Reading a nanobody's interface with a bird galectin

The target is a galectin, a member of a family of sugar-binding proteins, from birds of the group Neognathae. The sequence used here may be a single domain of it.

Target sequence: MALRFEALYPEGICPGWSIVVKGETSSSSSMFEINLLCDPGDQIALHFNPRFSSSRIICNSFLDSQWGKEEVNTTFPFEAKEPFQVEIYSDQDYFHIFINENKVLQYKHRQKNLSSITKLQILNDIDISSVEITKRGLY

The site consists mostly of beta strands, with some loop residues, and draws mainly on stretches near the two ends of the target chain. The binder is a nanobody.

Starting design: QLQLVESGGGLVQAGGSLRLSCTASGSIYDMGWFRQGPGKEREFVAVISRDGSRTDYVDSVKGRFTISRDNAKNTLYLQMNSLKSEDTAVYYCAAGSWRGDKVRFYWGKGTRVTVSS

Modelled complex:
Amino acid sequence: MALRFEALYPEGICPGWSIVVKGETSSSSSMFEINLLCDPGDQIALHFNPRFSSSRIICNSFLDSQWGKEEVNTTFPFEAKEPFQVEIYSDQDYFHIFINENKVLQYKHRQKNLSSITKLQILNDIDISSVEITKRGLY
Amino acid sequence: QLQLVESGGGLVQAGGSLRLSCTASGSIYDMGWFRQGPGKEREFVAVISRDGSRTDYVDSVKGRFTISRDNAKNTLYLQMNSLKSEDTAVYYCAAGSWRGDKVRFYWGKGTRVTVSS
Repeated sequence: MALRFEALYPEGICPGWSIVVKGETSSSSSMFEINLLCDPGDQIALHFNPRFSSSRIICNSFLDSQWGKEEVNTTFPFEAKEPFQVEIYSDQDYFHIFINENKVLQYKHRQKNLSSITKLQILNDIDISSVEITKRGLY
Repeated sequence: QLQLVESGGGLVQAGGSLRLSCTASGSIYDMGWFRQGPGKEREFVAVISRDGSRTDYVDSVKGRFTISRDNAKNTLYLQMNSLKSEDTAVYYCAAGSWRGDKVRFYWGKGTRVTVSS
């Protein structure tokens, strides 16, 4: 496990914010994570985990010292060695995830204290070219 | 465009200390240090929030490295103590800068740190 990027946003990055990560991966056995973490104790409100070996996107949360039920998405619009863009936008009810500008999935909030979501981590097999965080407001 | 300039790298013996600096050309939000060792990919080292109230470190440097910032000078520091040969890397500063309605993260050109045994 290798931490590639971390940003701290104590005022919160949910709801009404977009996070845009541009990057690429090097191998068909790669996996990477984009995690949104919350106070206290680095709980994980969103674990976004594309797995190239199975062509599946796994989403989950780590709350109260345990993983919840995995949500599996079989739409996998990534290719190894090809640049991609992931956008994670949060409203009051869901994380909405867009890959290469197409909506791929949504993830209902399990962490209800949205203002506690203050940390972004990007891990493992990703070469990051840019990270942007945008205040969009609620739609 | 935000420009980031790292300085303070050099050659140091194991057990020694170095202090890295990173000066930004404009207002900065989040700031952090990253490093790329020989034959390795770039990895996270440390990050500090805008007001300095929160910090985080990769486990391998906890207790040895201290990140700090001086907002009046738009400058980020990394105090590196008890240096080990595995700390040899090019160290990069990265900073988020407010641009309109978004924070964009920018990377510096790096400063080389070599720790001899």

Residues are numbered sequentially along each chain, without an antibody numbering scheme. All structures and binding outcomes here are computed, and none is measured. Each candidate mutates the binder and is compared with the working design, meaning the best one so far.

1. With phenylalanine in place of Val47 and serine in place of Arg104, does the binder hold the target more or less avidly? Far less avidly, the prediction says. Val47 rests against the target's Glu6 and Leu8, and Arg104 forms a salt bridge with its Glu132. The candidate cannot be placed reliably on the target, so its contacts are unknown. A bulky ring may crowd the space that valine fills, but the paired mutations cannot be judged separately. The starting design stays.

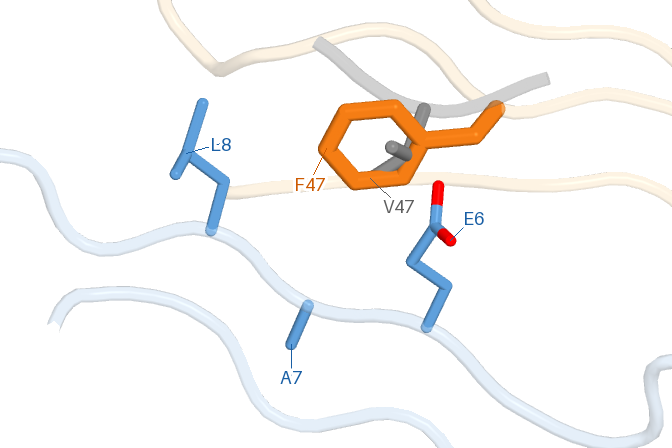
Phenylalanine in place of Val47 near target Glu6, Ala7 and Leu8, with the old side chain gray, the new one orange and target residues blue. These views use one predicted model apiece and draw its polar contacts as dashes; some don't hold up in repeat predictions, and the text doesn't count them.

2. With isoleucine in place of Arg104, is binding tighter or looser? Apparently neither; predicted binding looks about the same. The salt bridge to target Glu132 disappears, and isoleucine only grazes that residue and neighboring Val131. The charge pair therefore seems to contribute little, as is common where water competes for charged groups. The working design keeps arginine.

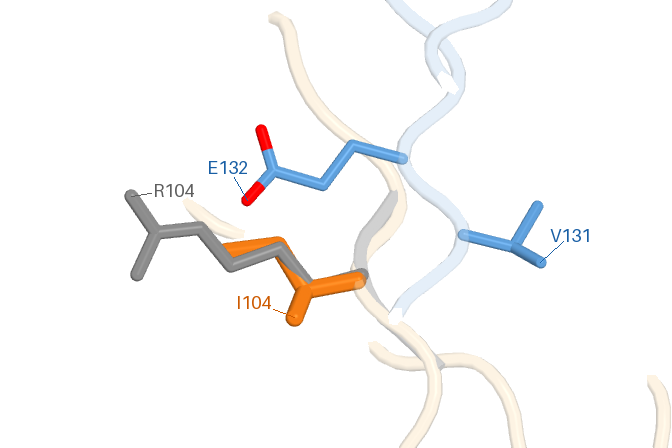
Isoleucine in place of Arg104, beside target Val131 and Glu132.

3. If the working design acquires tyrosine in place of Asp56 and threonine in place of Lys102, which way does binding move? Steeply downward, by prediction. Beforehand, Asp56 forms a salt bridge with target Lys119, and Lys102 forms another with target Glu132. Both binder charges are removed, and no dependable model of the complex emerges. This candidate alone cannot show which mutation matters, and it is set aside.

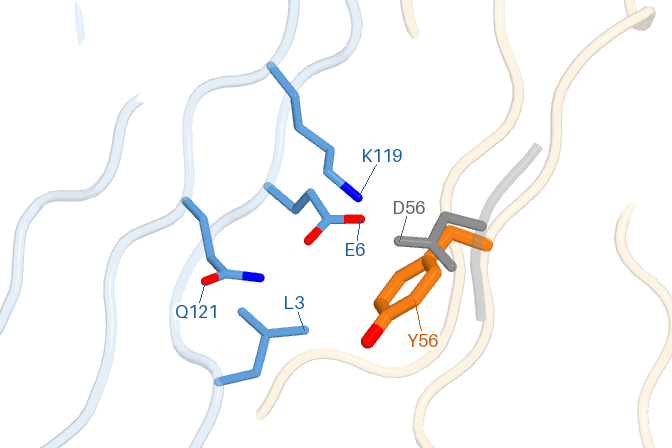
Tyrosine in place of Asp56, with target Leu3, Glu6, Lys119 and Gln121.

4. True or false: threonine in place of Lys102, on its own, changes binding very little? False; predicted binding improves. Lysine pairs with target Glu132 and lies against target Thr134, whereas threonine lies against the glutamate and hydrogen-bonds to Thr134. A short, beta-branched side chain favors an extended backbone, which may suit a segment running alongside a target strand. Thr102 joins the working design.

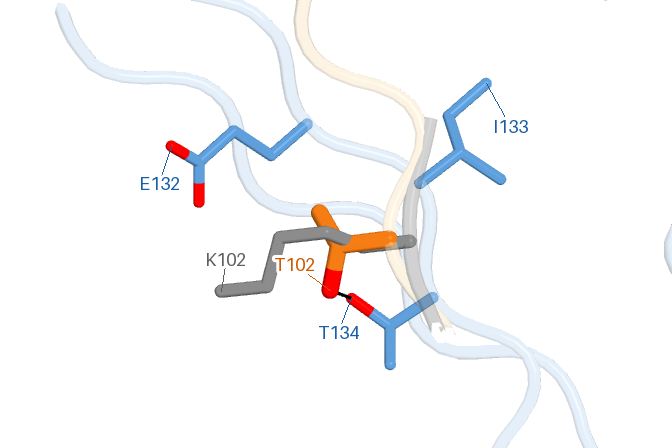
Threonine in place of Lys102, with target Glu132, Ile133 and Thr134.

5. How does leucine in place of Val103 affect the thermodynamic favorability of binding? It goes up in the prediction. Both residues touch target Tyr9 and share a backbone hydrogen bond with target Ile133, so the contacts do not explain the gain. Leucine's longer reach may let it fit the aromatic ring more snugly. Leu103 is carried forward.

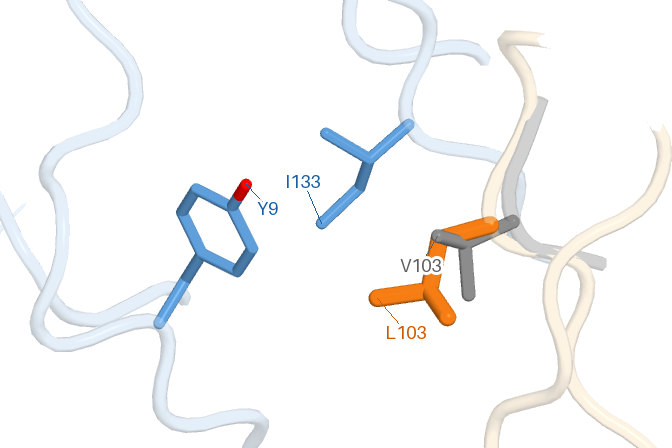
Leucine in place of Val103, with target Tyr9 and Ile133.

6. Does a candidate with threonine in place of Arg54 and tyrosine in place of Asp56 bind more or less avidly? Much less avidly, as computed. Arg54 lies across the target's Leu8 and Pro10, pairs with its Asp39 and hydrogen-bonds to its Thr118; threonine merely brushes Leu8. Tyr56 still touches target Glu6 but lacks the salt bridge to Lys119, and binder Val47 loses its contact with Glu6. Removing both charge pairs plausibly hurts, though the share due to position 54 is unknown. Neither mutation is kept.

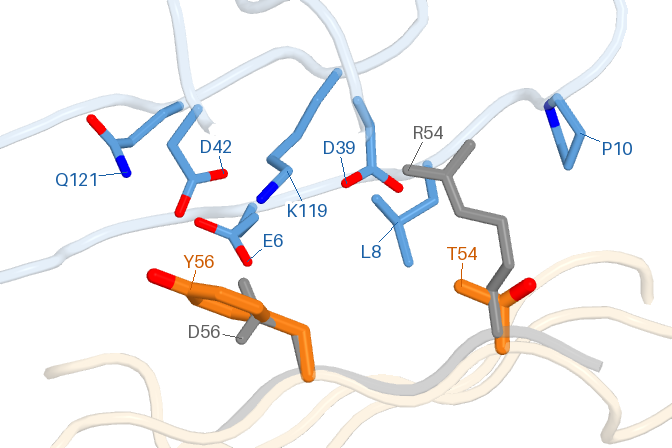
Threonine in place of Arg54 and tyrosine in place of Asp56, with target residues including Glu6, Leu8, Pro10, Asp39 and Lys119.

7. With alanine in place of Asp30 and tyrosine in place of Phe105, is the hold stronger or weaker? Neither, it seems; modelled binding is about level. Alanine gives up a hydrogen bond to the backbone of target Leu8. Tyrosine keeps the ring's contacts with target Phe5, Ala7 and Val131, loses Ile133 and gains packing and a hydrogen bond with Tyr9. Binder Arg54 also slips away from target Leu8 and Lys119. The mutations may each be harmless or may offset one another, and neither is adopted.

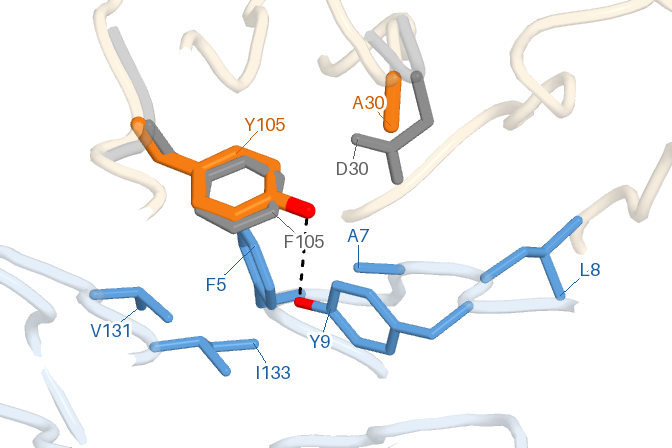
Tyrosine in place of Phe105 and alanine in place of Asp30, with target Phe5, Ala7, Leu8, Tyr9, Val131 and Ile133.

8. Suppose the only mutation is tyrosine in place of Asp56: where does binding go? Sharply downward, the prediction indicates. The salt bridge to target Lys119 is gone, and the ring scarcely meets that lysine or target Glu6. Nearby, binder Val47 loses Glu6 and binder Arg54 loses its hydrogen bond to target Thr118, suggesting that the large, neutral side chain unsettles the whole patch. This mutation could be enough to account for candidates 3 and 6. Asp56 stays.

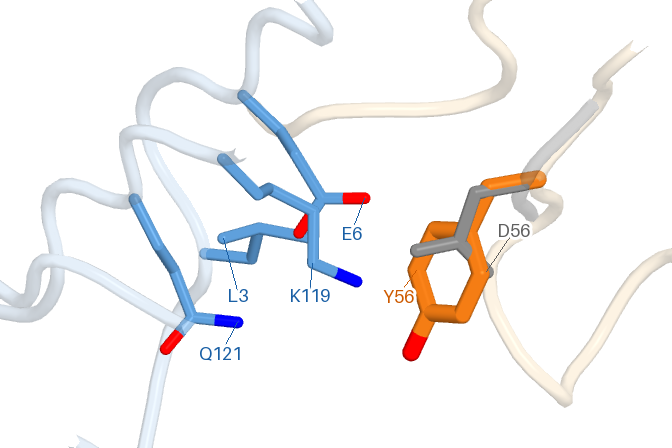
Tyrosine in place of Asp56, near target Leu3, Glu6, Lys119 and Gln121.

9. True or false: putting lysine back in place of Thr102 makes little difference? False; computed binding deteriorates. The salt bridge to target Glu132 returns at the expense of the hydrogen bond to target Thr134. As in candidate 4, threonine's local fit appears to be worth more than a complementary charge on a long, flexible chain. Thr102 remains.

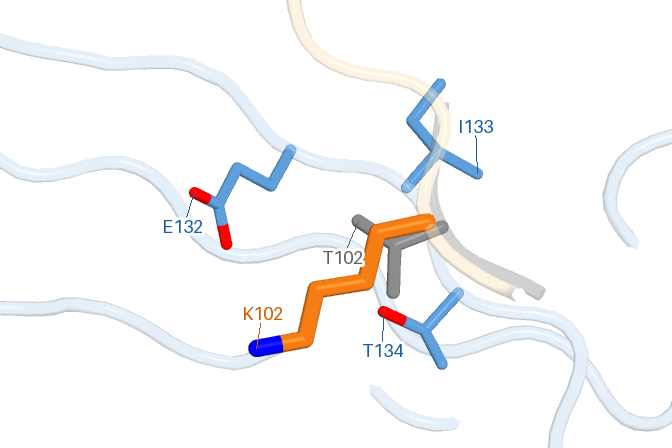
Lysine in place of Thr102, with target Glu132, Ile133 and Thr134.

10. What does asparagine in place of Asp56 do to the favorability of binding? It lowers it, by prediction. Aspartate sits close to the target's acidic Glu6 and Asp42, and asparagine relieves that repulsion while adding a hydrogen bond to Glu6. It cannot, however, form the salt bridge to target Lys119. Since the two side chains are nearly the same size, the loss points to charge. The working design is unchanged.

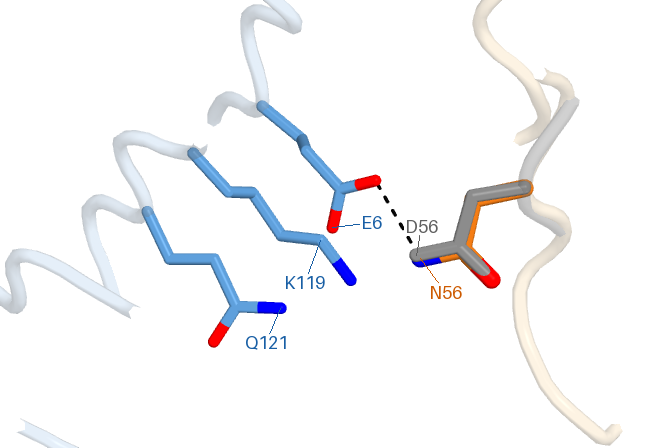
Asparagine in place of Asp56, with target Glu6, Lys119 and Gln121.

11. Is binding more or less avid with serine in place of Asp101? About equally avid, in the model. Either residue makes a backbone-to-backbone hydrogen bond with target Lys135. That bond does not use the side chain, which probably explains the tolerance. Asp101 is retained.

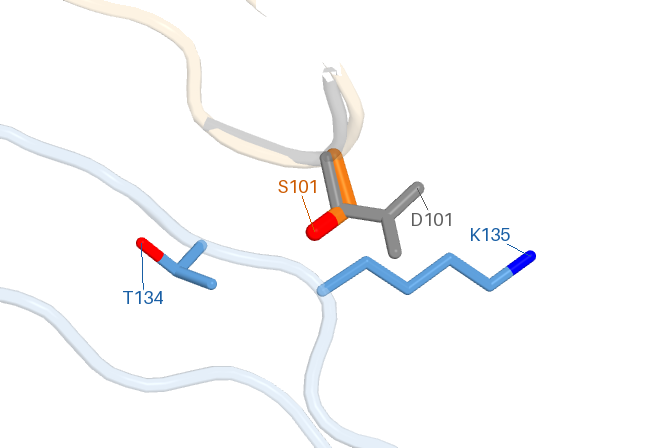
Serine in place of Asp101, with target Thr134 and Lys135.

12. With glutamine in place of Thr102, does the binder grip more or less tightly? Less tightly, the prediction suggests. Glutamine touches and hydrogen-bonds to target Glu132 but gives up the bond to target Thr134. Like lysine, it is long and flexible, so this position seems to prefer a compact residue with a well-placed hydroxyl. Threonine stays.

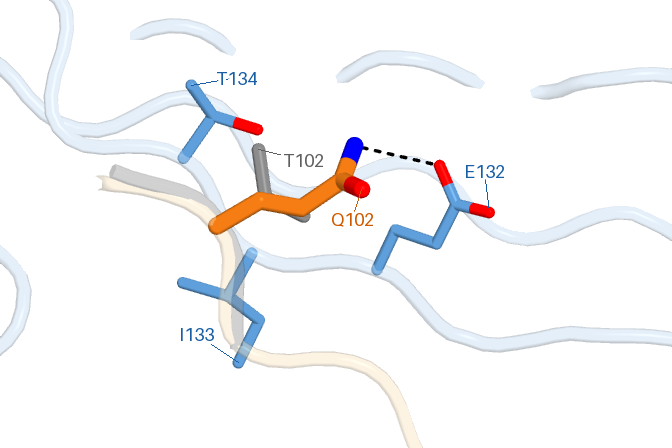
Glutamine in place of Thr102, with target Glu132, Ile133 and Thr134.

13. If the working design takes methionine in place of Asp30 and isoleucine in place of Phe105, which way does binding move? Probably nowhere; the prediction stays roughly flat. Methionine exchanges the hydrogen bond to target Leu8 for packing against target Ala7 and Tyr9. Isoleucine still touches target Phe5 and Val131, but loses Ala7, Ile133 and the backbone bond to Val131. New packing at one position may compensate for losses at the other. Neither mutation is carried forward.

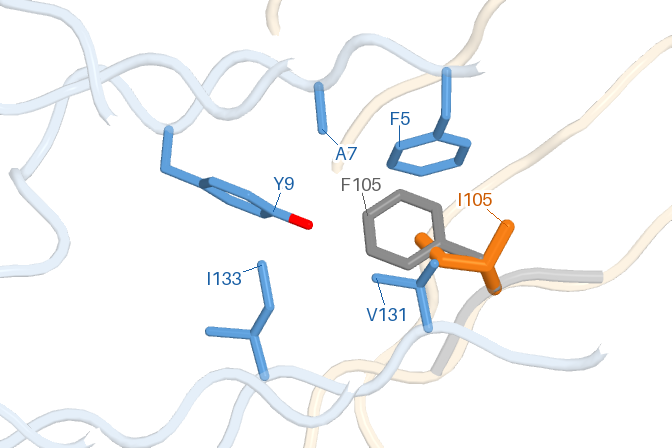
Isoleucine in place of Phe105, with target Phe5, Ala7, Tyr9, Val131 and Ile133.

14. True or false: arginine in place of Asp56 leaves binding much as it is? False; predicted binding deteriorates severely. Arginine gains a salt bridge to target Glu6 but brings a positive charge close to target Lys119, aspartate's former partner. Binder Arg54 also loses its contact with target Leu8. Although this patch carries both charges, the lysine appears to be the one to satisfy, and arginine's bulk may add to the cost. The mutation is dropped.

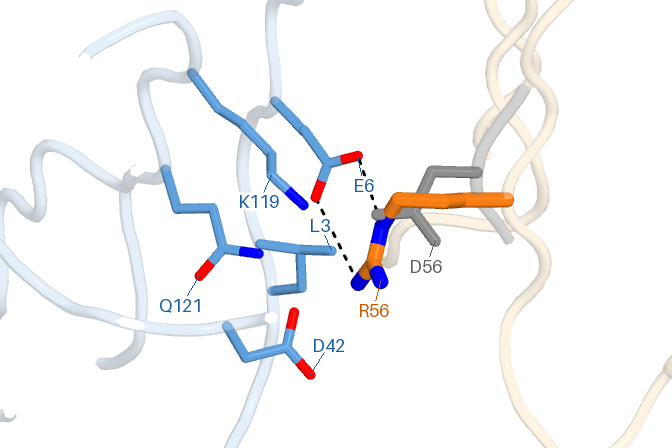
Arginine in place of Asp56, with target Leu3, Glu6, Asp42, Lys119 and Gln121.

15. How does the favorability of binding respond to glycine in place of Met31 together with tyrosine in place of Ser97? It rises, as computed. Neither position makes a lasting contact with the target before or after, so the contacts offer no explanation. An indirect effect on the shape of the binding loops is possible, and neither mutation can be credited alone. Both enter the working design.

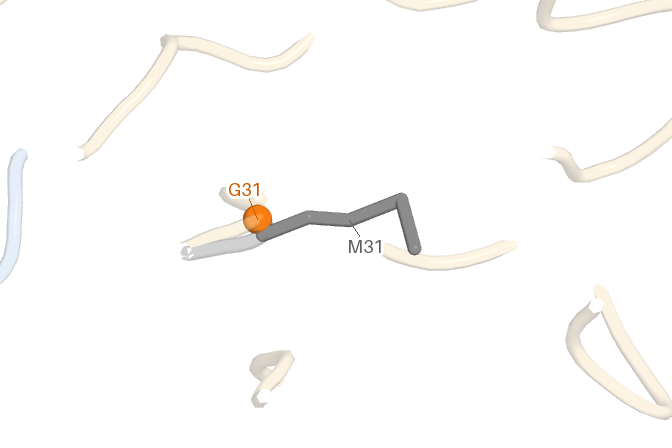
Glycine in place of Met31, with no target residue near enough to be drawn.

16. Does lysine in place of Arg104 make binding more or less avid? It is predicted to be about equally avid. Lysine preserves both the packing and the salt bridge with target Glu132. Since uncharged isoleucine also does about as well as arginine in candidate 2, this position seems permissive. Arg104 remains.

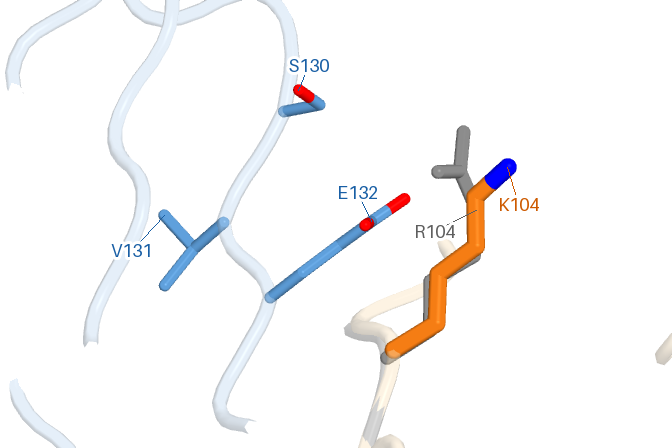
Lysine in place of Arg104, with target Ser130, Val131 and Glu132.

17. Now that the working design carries Gly31 and Tyr97, does asparagine in place of Asp56 strengthen or weaken binding? It weakens it greatly, according to the prediction. Asparagine again touches and hydrogen-bonds to target Glu6 while forfeiting the salt bridge to target Lys119, the likely source of the loss. The contacts do not show why the drop is larger than in candidate 10. Asp56 is kept.

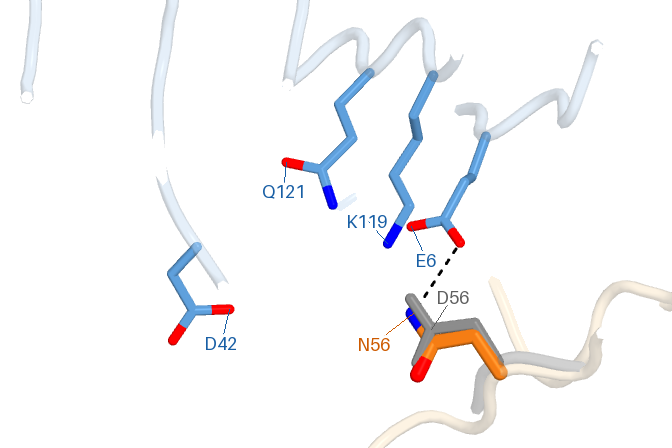
Asparagine in place of Asp56, with target Glu6, Asp42, Lys119 and Gln121.

The best design overall is candidate 15, which is predicted to bind far better than the start. It carries glycine in place of Met31, tyrosine in place of Ser97, threonine in place of Lys102 and leucine in place of Val103.

Final design: QLQLVESGGGLVQAGGSLRLSCTASGSIYDGGWFRQGPGKEREFVAVISRDGSRTDYVDSVKGRFTISRDNAKNTLYLQMNSLKSEDTAVYYCAAGYWRGDTLRFYWGKGTRVTVSS

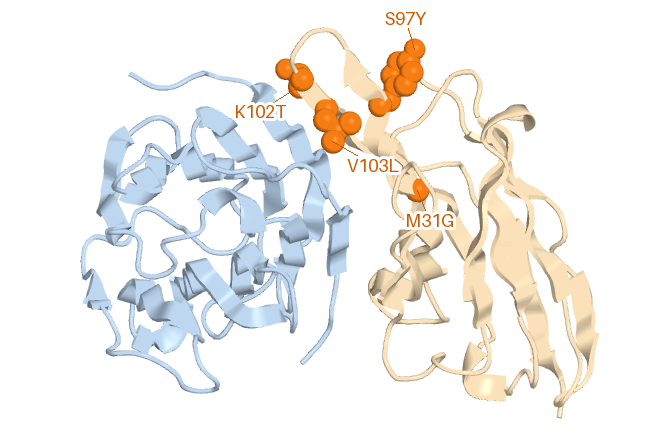
The whole final complex, with the target pale blue, the binder pale orange and the side chains that differ from the start as orange spheres.

Against this target, the predictions favor a binder whose residues 101, 103 and 105 pair backbone to backbone with the target strand from Val131 to Lys135. Along that stretch they prefer threonine at 102, bonded to target Thr134, and leucine at 103, against target Tyr9. Binder Phe34, Phe105 and Trp107 gather around target Phe5, while binder Phe44 and Val47 cover target Glu6. Glycine at 31 and tyrosine at 97 are favored as a pair, without steady target contact. There is latitude at binder positions 101 and 104, and apparently at 30 and 105, although those two change only together and 105 always stays aromatic or hydrophobic.

The clearest predicted preference is for aspartate at binder position 56, a short, negative side chain facing target Lys119, with binder Arg54 beside it reaching target Asp39. The predictions disfavor neutral, bulky or positive replacements at 56 and long, flexible side chains at 102, even when these make new polar contacts. A large ring at 47, serine at 104 and threonine at 54 also call for caution, though each appears only alongside another mutation.